# Substitutions in a nanobody against a DUF3240 protein

A lone tryptophan sits on one of the helices that form the binding site of this target, a DUF3240 domain-containing protein from Hyphomicrobiales. The same helix presents a tyrosine and several charged side chains, while a second helix contributes three glycines and an arginine.

Target sequence: MQIVEVFLPLDTGSGIPIEPEIIEGIVGGLADRFGGATAFTRAPADGLWKQGATMQKDRILIIEVMVSELDQGWWKKYRTKLEREFEQDEVLIRVTSCRTI

Starting nanobody: EVQLVESGGGLVQPGGSLRLSCAASGFNFLKSEMSWVRQAPGKGLEWVATIFSALKDGDYVDSVKGRFTISRDNAKKSLYLQMNSLRAEDTAVYYCAKYQGEYDELGSRGQGTLVTVSS

Modelled complex:
Amino acid sequence: MQIVEVFLPLDTGSGIPIEPEIIEGIVGGLADRFGGATAFTRAPADGLWKQGATMQKDRILIIEVMVSELDQGWWKKYRTKLEREFEQDEVLIRVTSCRTI
Amino acid sequence: EVQLVESGGGLVQPGGSLRLSCAASGFNFLKSEMSWVRQAPGKGLEWVATIFSALKDGDYVDSVKGRFTISRDNAKKSLYLQMNSLRAEDTAVYYCAKYQGEYDELGSRGQGTLVTVSS
């Protein structure tokens, strides 16, 4: 099993806010494709970098899915579409190995 | 019940344009990955383009890149295919299809709309 995490920045000061409808569609589509998905927001935790950076970027949207097999080709294409949709140079997708009970 | 109704096909000269439409009902359109597939006379089904759930940008078979644009209108629950610079090899019945995850059955497509590119 692998956990796939998609990190999307939520900005109030540097770009157009992401419409809730789009968030719901992305999460729902991933849930339908992979049998479940979870979305949550996370504030930055690194205090050292907070002192060197502005306080403008408060939240990251994390969409989490669990997959039995990672289709790297599909995820690379999906990342590219997310980068275009959110006008990001790079969208982080993190994969972590796991097991379930 | 999933229902997909394609329209907008017709006879067009090479170099011309057509816009296909697909009216969708019976499922959550916004959350659905949608595709256009086509079947030329005497040939099998060919994937043409896919648009991911909620996203505006699509993926295309190489033969149509730069000429075809897939799009969706979530409020109208409609899928579109703008076809420009049409060629004779684009002649086919075009089908709107919904991806269903663990099973991708042809039964999740409409009856099709015929596009004929001929001088």
């Amino acid at each position: 099993m692998q956990i796939v995490e998609v990190f999307l920045p939520l900005d109030t000061g540097s770009g157009i806010p992401i419409e809730p409808e789009i968030i719901e569609g992305i999460v729902g589509g991933l849930a339908d494709r992979f049998g479940g998905a979870t979305a949550f927001t996370r504030a930055p935790a690194d205090g050292l970098w907070k002192q060197g950076a502005t306080m403008q970027k408060d939240r990251i949207l994390i969409i989490e899915v669990m997959v039995s097999e990672l289709d790297q080709g599909w995820w690379k294409k999906y990342r590219t579409k997310l980068e275009r949709e959110f006008e990001q140079d790079e969208v982080l997708i993190r994969v972590t190995s796991c097991r379930t009970i | 019940e999933v229902q997909l109704v394609e329209s907008g096909g017709g006879l067009v000269q090479p170099g011309g344009s057509l816009r296909l439409s697909c009216a969708a009902s019976g499922f959550n359109f916004l959350k659905s990955e949608m595709s256009w597939v086509r079947q030329a006379p005497g040939k099998g089904l060919e994937w043409v383009a896919t648009i991911f759930s909620a996203l505006k940008d699509g993926d295309y078979v190489d033969s149509v890149k730069g000429r075809f644009t897939i799009s969706r209108d979530n409020a109208k629950k409609s899928l579109y295919l703008q076809m420009n610079s049409l060629r004779a090899e684009d002649t086919a019945v075009y089908y709107c299809a919904k991806y269903q995850g663990e099973y991708d059955e042809l039964g999740s497509r409409g009856q099709g709309t015929l596009v004929t590119v001929s001088s």

Nothing here is measured in a laboratory, and every structure and outcome is a model's prediction. Numbering is sequential along each chain and follows no antibody scheme. All substitutions are in the binder, and each candidate is made from the best design so far, called the parent.

1. The first candidate changes E to W at position 33 in CDR1 and, in CDR2, F to Q at 52, L to H at 55 and K to N at 56. In the parent, E33 forms a salt bridge with target R33, and K56 makes a backbone hydrogen bond to target E85. F52 rests on target W74, Y78 and K81, while L55 nestles among target I26, Y78, K81, L82 and E85. Per the model, the set probably impairs recognition severely, and it is dropped. No reliable pose emerges, perhaps because polar side chains replace two hydrophobic anchors.

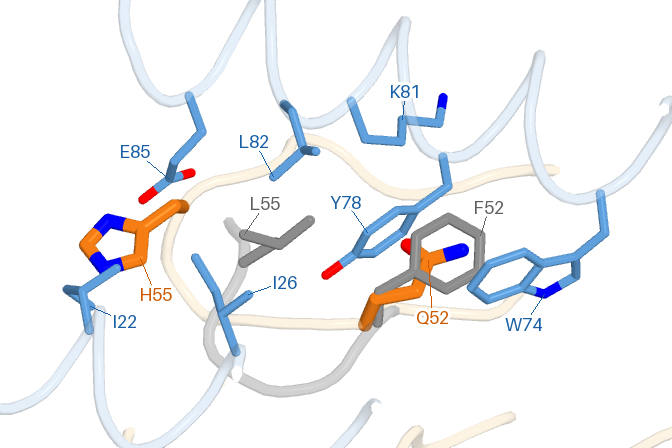
L to H at 55 and F to Q at 52 are overlaid on the parent's pose near target I26, W74 and Y78, with old side chains gray, new ones orange and target residues blue. The close-ups each come from a single predicted structure, whose polar contacts are dashed; the text goes by what most predictions agree on, which may be fewer bonds.

2. This candidate changes F to Y at position 52 and S to A at 53. F52 lies against target W74, Y78 and K81, and S53 only grazes target G25, I26 and G29. Predicted binding gets better, and the candidate becomes the parent. Both new residues keep the same neighbors, and binder D59 gains a salt bridge with target K81. Tyrosine preserves the aromatic ring and alanine may suit the glycine-rich helix, but their contributions cannot be separated.

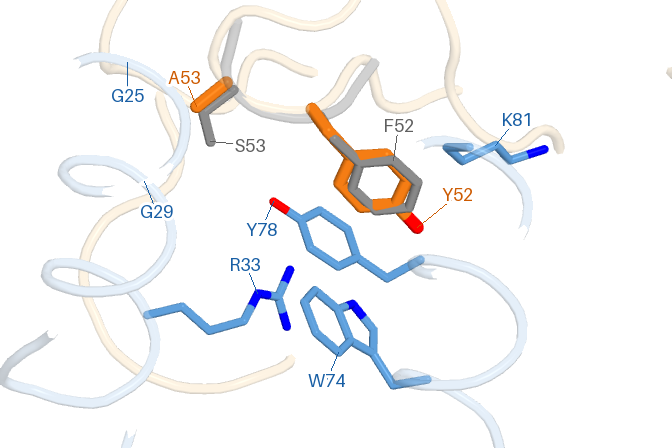
F to Y at 52 and S to A at 53 are shown with target G25, G29, W74, Y78 and K81.

3. Next come A to G at position 54 and K to S at 56. A54 touches target I22 and G25, and K56 has its backbone hydrogen bond to target E85. Judged against the parent, the modelled hold is firmer, and both substitutions are carried forward. S56 keeps the backbone bond and adds a second hydrogen bond to E85. G54 only skims the surface, while binder A53 settles onto target G25. The extra bond and a closer fit may outweigh the contacts lost between binder K31 and target G25 and between binder D57 and target K81.

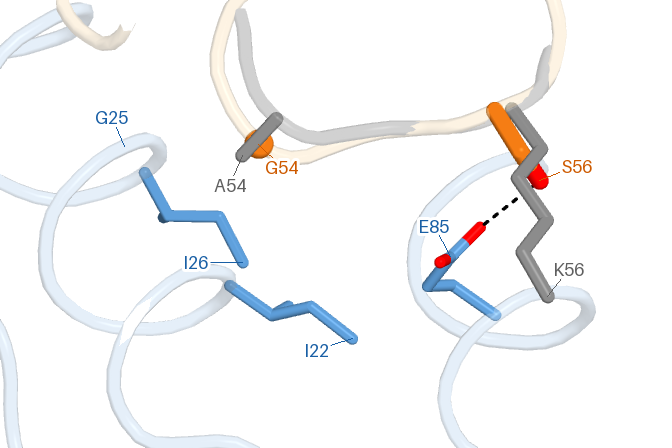
A to G at 54 and K to S at 56 appear beside target I22, G25, I26 and E85.

4. Four substitutions arrive together: L to N at position 30, E to W at 33, S to R at 56 and G to W at 58. L30 leans on target E21, E24 and G25, and the other three bond to target R33, E85 and K81, respectively. The model indicates much poorer recognition, so the parent stays. The candidate cannot be placed with confidence, and crowding by three larger side chains is a plausible cause.

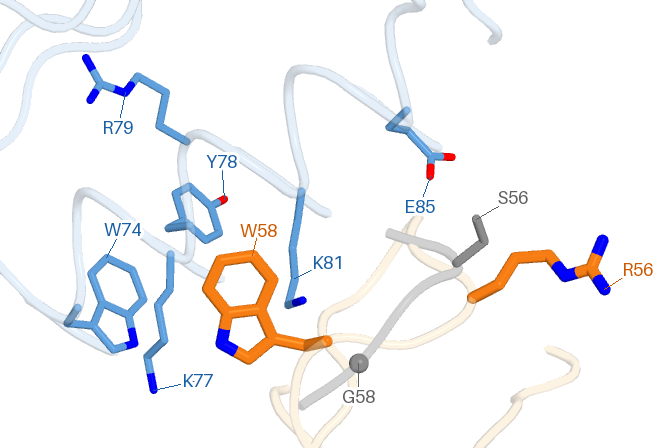
G to W at 58 and S to R at 56 are laid onto the parent's pose near target K77, K81 and E85.

5. Here the changes are D to A at position 59 in CDR2 and Y to W at 99 in CDR3. D59 pairs with target K81, and Y99 lies against target R33. Computed binding gets far worse, and neither change is kept. With no dependable pose to inspect, the lost charge pair and the larger ring are both possible causes.

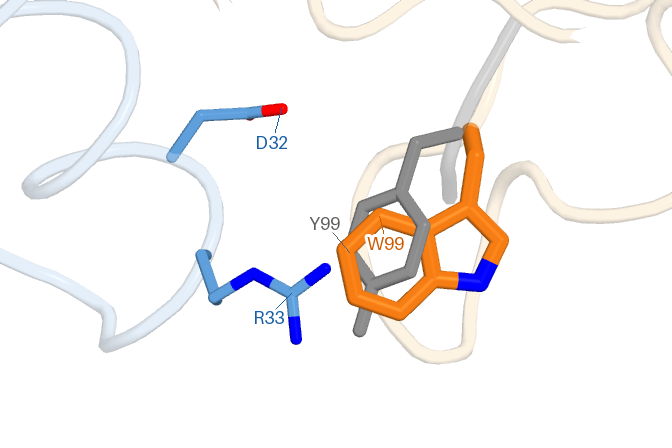
Y to W at 99 is superimposed on the parent's pose beside target D32 and R33.

6. A single substitution, D to E at position 57, lengthens a CDR2 side chain that forms a salt bridge with target R84. The predicted hold is firmer than the parent's, and E57 is adopted. It keeps the bridge and also lies along target K81 and R84. Binder L55 gains contact with K81, although binder G58 loses its backbone bond to that lysine. The extra methylene probably lets the acid reach its partner while resting on the nonpolar stems of both basic residues.

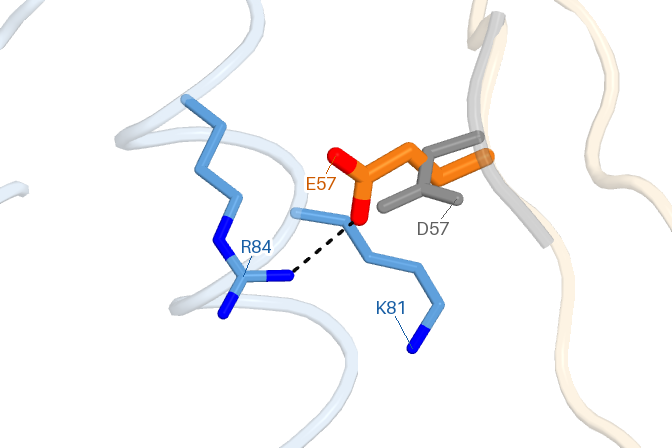
D to E at 57 is shown with target K81 and R84.

7. This candidate combines L to Y at position 30, Y to W at 52, E to L at 57 and Y to P at 99. L30 touches target E21 and E24, and Y52 hydrogen-bonds to target W74 while contacting Y78 and K81. E57 bridges to target R84, and Y99 meets target R33. Per the model, recognition probably suffers greatly, and the set is discarded. W52 trades W74 for target K77, and L57 loses the salt bridge but makes a backbone bond to target E85. Y30 retains only E24, and P99 has no lasting contact. The lost polar pairings may matter, though none is isolated.

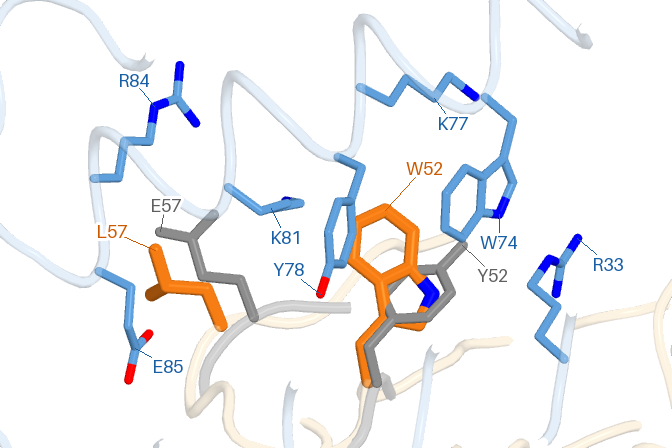
Y to W at 52 and E to L at 57 appear among target W74, K77, Y78, K81 and R84.

8. The substitution L to I at position 106 alters a CDR3 residue with no stable target contact. Predicted binding stays about where it was, and the parent is retained. I106 makes no stable contact either, which likely explains why the branching of this side chain matters little.

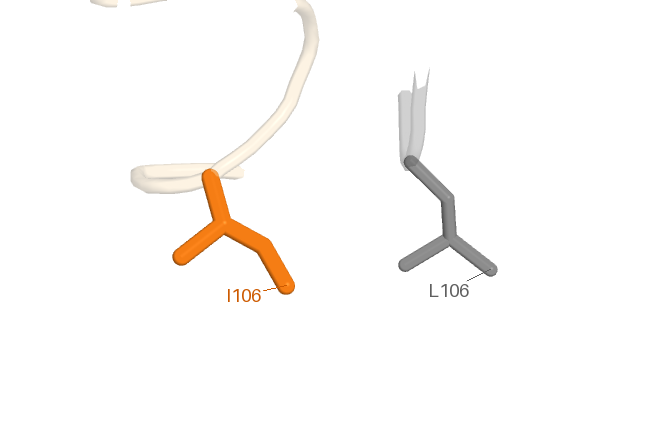
L to I at 106 is shown with the parent laid onto the new pose and no target residue close enough to draw.

9. Two acids are replaced, E to I at position 33 and D to R at 59. They form salt bridges with target R33 and K81, respectively. Compared with the parent, the modelled hold is far looser, and the candidate is set aside. No trustworthy pose is found. An arginine at 59 would plausibly be repelled by the target's lysines, but the change at 33 may contribute too.

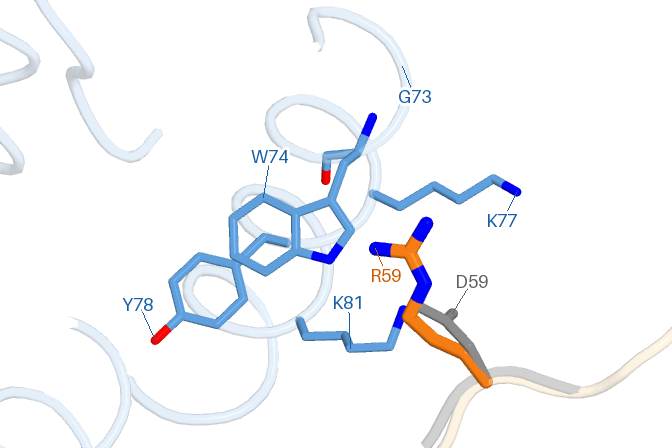
D to R at 59 is overlaid on the parent's pose near target W74, K77 and K81.

10. Now E to Y at position 33 is tried alone, replacing the acid that pairs with target R33. The model predicts sharply impaired recognition, so the parent stands. Y33 lodges against target G29 and W74, and CDR2 contacts shift. Binder Y52 loses its hydrogen bond to target W74, binder A53 leaves target G25, and binder L55 exchanges target Y78 for F86. Binder E57 gains a backbone bond to target E85 but comes close to its like charge. The bulky ring seems to push the neighboring loop out of position.

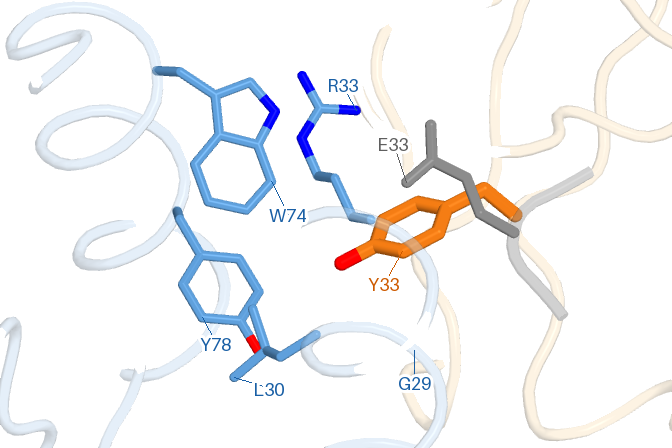
E to Y at 33 is shown with target G29, R33, W74 and Y78.

11. In CDR1, K to T at position 31 replaces a residue that touches target E24 and G28 and shares a backbone hydrogen bond with target G29. Binding is predicted to get better, and T31 joins the parent. Threonine keeps the contacts with E24 and G28 but lacks the backbone bond. The contacts therefore do not explain the gain.

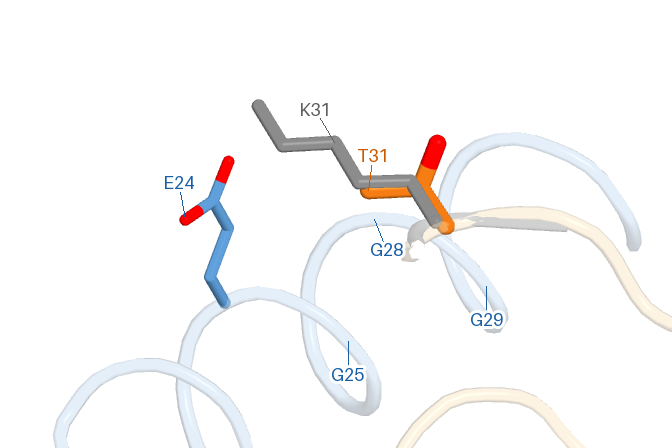
K to T at 31 appears beside target E24, G25, G28 and G29.

12. Four positions return to their starting residues: T to K at position 31, Y to F at 52, G to A at 54 and E to D at 57. In the parent, T31 and G54 face the glycine-rich helix, Y52 bonds to target W74, and E57 engages target K81 and R84. The computed hold is much looser than the parent's, and the reversions are rejected. F52 cannot make the hydrogen bond, and A54 presses on target I22, G25 and I26 as binder A53 loses G25. D57 bridges to both K81 and R84, while binder D59 switches to target K77. An added salt bridge apparently does not make up for the altered fit.

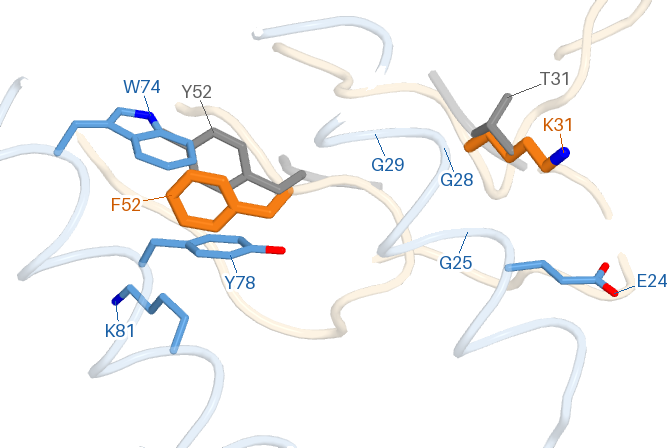
Y to F at 52 and T to K at 31 are shown with target E24, G28, W74, Y78 and K81.

13. This candidate carries T to K at position 31, Y to D at 52, E to D at 57 and Y to S at 103. T31 touches target E24 and G28, Y52 and E57 line the helix running from target W74 to R84, and Y103 has no steady partner. According to the model, recognition is probably far poorer, and the parent remains. D52 gains a salt bridge with target K81 but abandons W74. K31 retains only G28, D57 retains only R84, and S103 stays unengaged. Losing the ring against the tryptophan is a likely part of the cost.

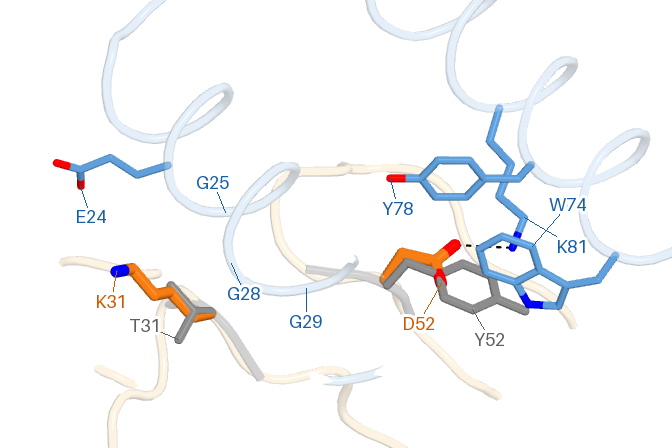
T to K at 31 and Y to D at 52 appear near target E24, G28, W74, Y78 and K81.

14. The substitutions are L to I at position 30, A to V at 53, G to E at 54 and Y to F at 99. L30 covers target E21, E24 and G25, A53 sits on G25, G54 brushes the same helix, and Y99 touches target R33. Expected binding gets much worse, and all four are dropped. The model finds no convincing pose, possibly because valine and glutamate need room where CDR2 passes close to the target's backbone.

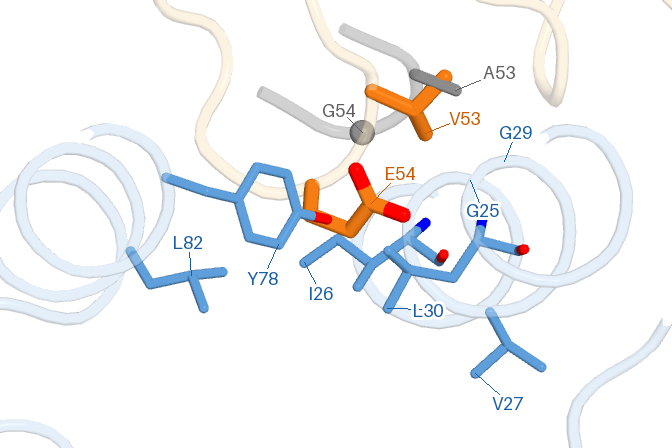
G to E at 54 and A to V at 53 are laid onto the parent's pose near target G25, I26 and G29.

15. Two reversions are paired, G to A at position 54 and E to D at 57. G54 lightly contacts target I22, G25, I26 and E85, while E57 lies along target K81 and R84. Against the parent, the predicted grip is far looser, and the pair is not kept. A54 touches G25 and D57 still bridges to R84, but binder A53 loses G25, binder T31 loses target E24, and binder Y52 loses its bond to target W74. A methyl added at one site and a methylene removed at another seem enough to unseat the loops.

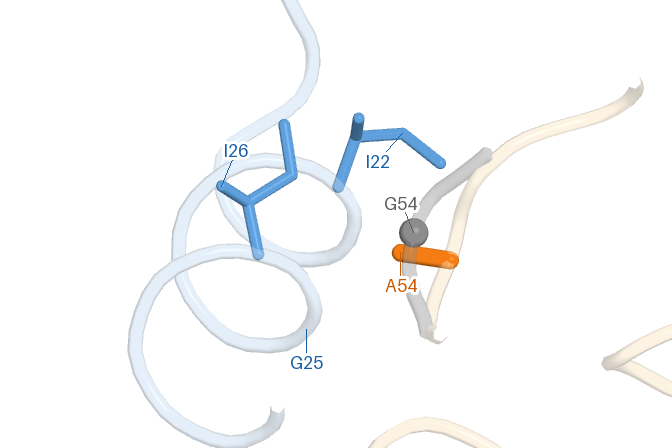
G to A at 54 is shown with target I22, G25 and I26.

16. On its own, G to Y at position 54 puts a large ring where glycine skims target I22, G25, I26 and E85. Per the model, this probably damages recognition badly, and G54 stays. No reliable pose results. Because only one residue changes, this is the most direct evidence that the position lacks room for a large side chain.

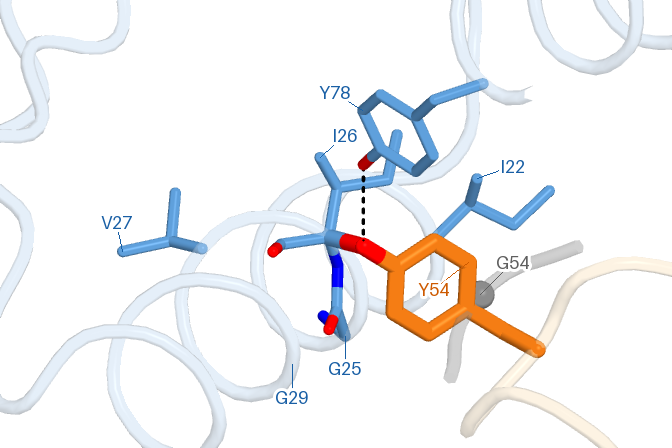
G to Y at 54 is superimposed on the parent's pose among target I22, G25, I26 and Y78.

17. The change N to T at position 28 affects a CDR1 residue without a persistent target contact. Modelled binding stays roughly the same, and the parent keeps N28. T28 also finds no partner, so the two small polar residues appear interchangeable here.

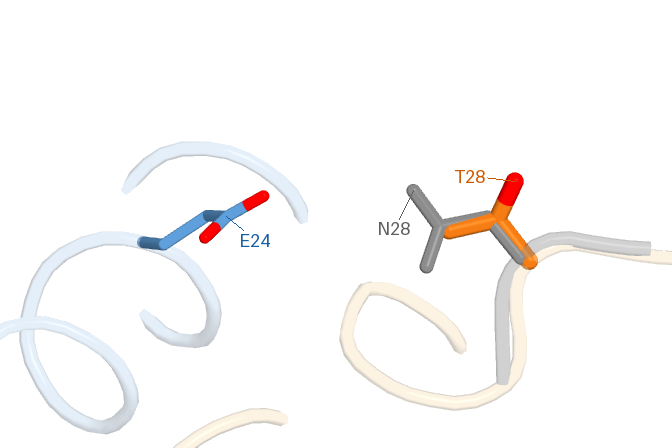
N to T at 28 is shown with target E24.

18. In CDR3, Y to N at position 103 removes a ring that makes no steady contact with the target. The predicted hold is neither appreciably firmer nor looser, and the parent is unchanged. N103 is equally unengaged, suggesting that this side chain contributes little to the interface.

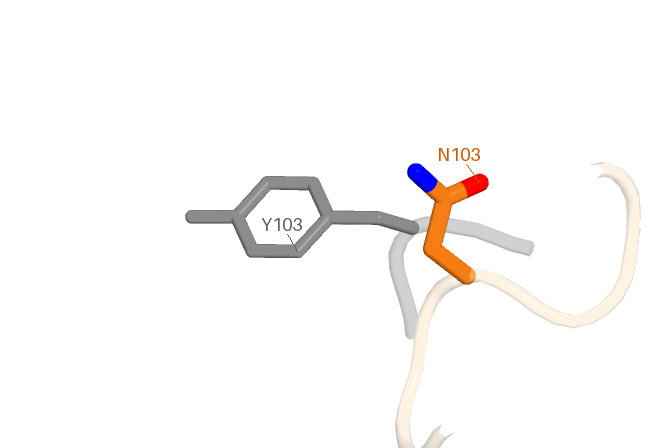
Y to N at 103 is shown with no target residue near enough to draw.

19. This candidate joins E to A at position 33, Y to I at 99, L to I at 106 and G to V at 107. E33 and Y99 both engage target R33, whereas L106 and G107 have no stable contact. Per the model, the combination probably enhances recognition, and all four are kept. A33, I106 and V107 make no steady contact, and I99 only grazes target D32. However, binder Q100 now rests on D32 and hydrogen-bonds to it, and binder G101 gains a backbone bond to R33. Binder T31 gives up target E24, and binder Y52 gives up target Y78 and K81. Smaller residues at 33 and 99 may let CDR3 approach the helix, though no single substitution can be credited.

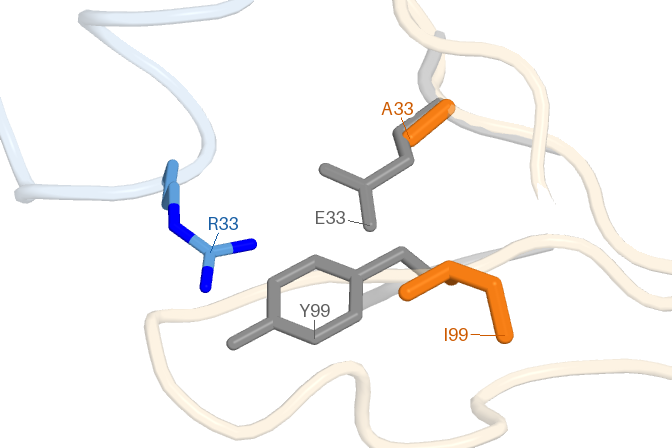
Y to I at 99 and E to A at 33 appear beside target R33.

Candidate 19 is the best design overall. Its interface is modelled with confidence, and its predicted binding is far better than that of the starting nanobody.

Final sequence: EVQLVESGGGLVQPGGSLRLSCAASGFNFLTSAMSWVRQAPGKGLEWVATIYAGLSEGDYVDSVKGRFTISRDNAKKSLYLQMNSLRAEDTAVYYCAKIQGEYDEIVSRGQGTLVTVSS

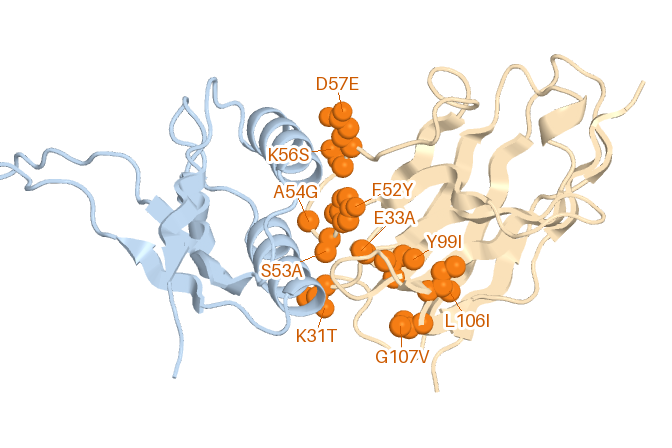
The whole final complex shows the target in pale blue and the binder in pale orange, with side chains that differ from the start as orange spheres.

For this target, the predictions favor a CDR2 fitted closely to both helices. Tyrosine at 52 offers a ring and a hydrogen bond to target W74, and leucine at 55 supplies hydrophobic contact with target I26 and Y78. Serine at 56 bonds to target E85, while glutamate at 57 and aspartate at 59 pair with target R84 and K81. The glycine-rich helix is best met by compact residues, namely binder T31, A53 and G54, with binder L30 alongside. In CDR3, binder Q100, G101, E102 and D104 engage target D32, R33 and F34, including a salt bridge from D104 to R33. With that arrangement, an acid at binder position 33 is dispensable.

The predictions most directly disfavor a large ring at binder position 33 or 54. Less certainly, since these changes come only in combinations, they discourage replacing Y52 or L55 and removing the negative charge at 57 or 59. The single substitutions at 28, 103 and 106 make little predicted difference. The favored binder keeps its side chains small where the target's glycines allow a close approach, and places acids within reach of the target's lysines and arginines.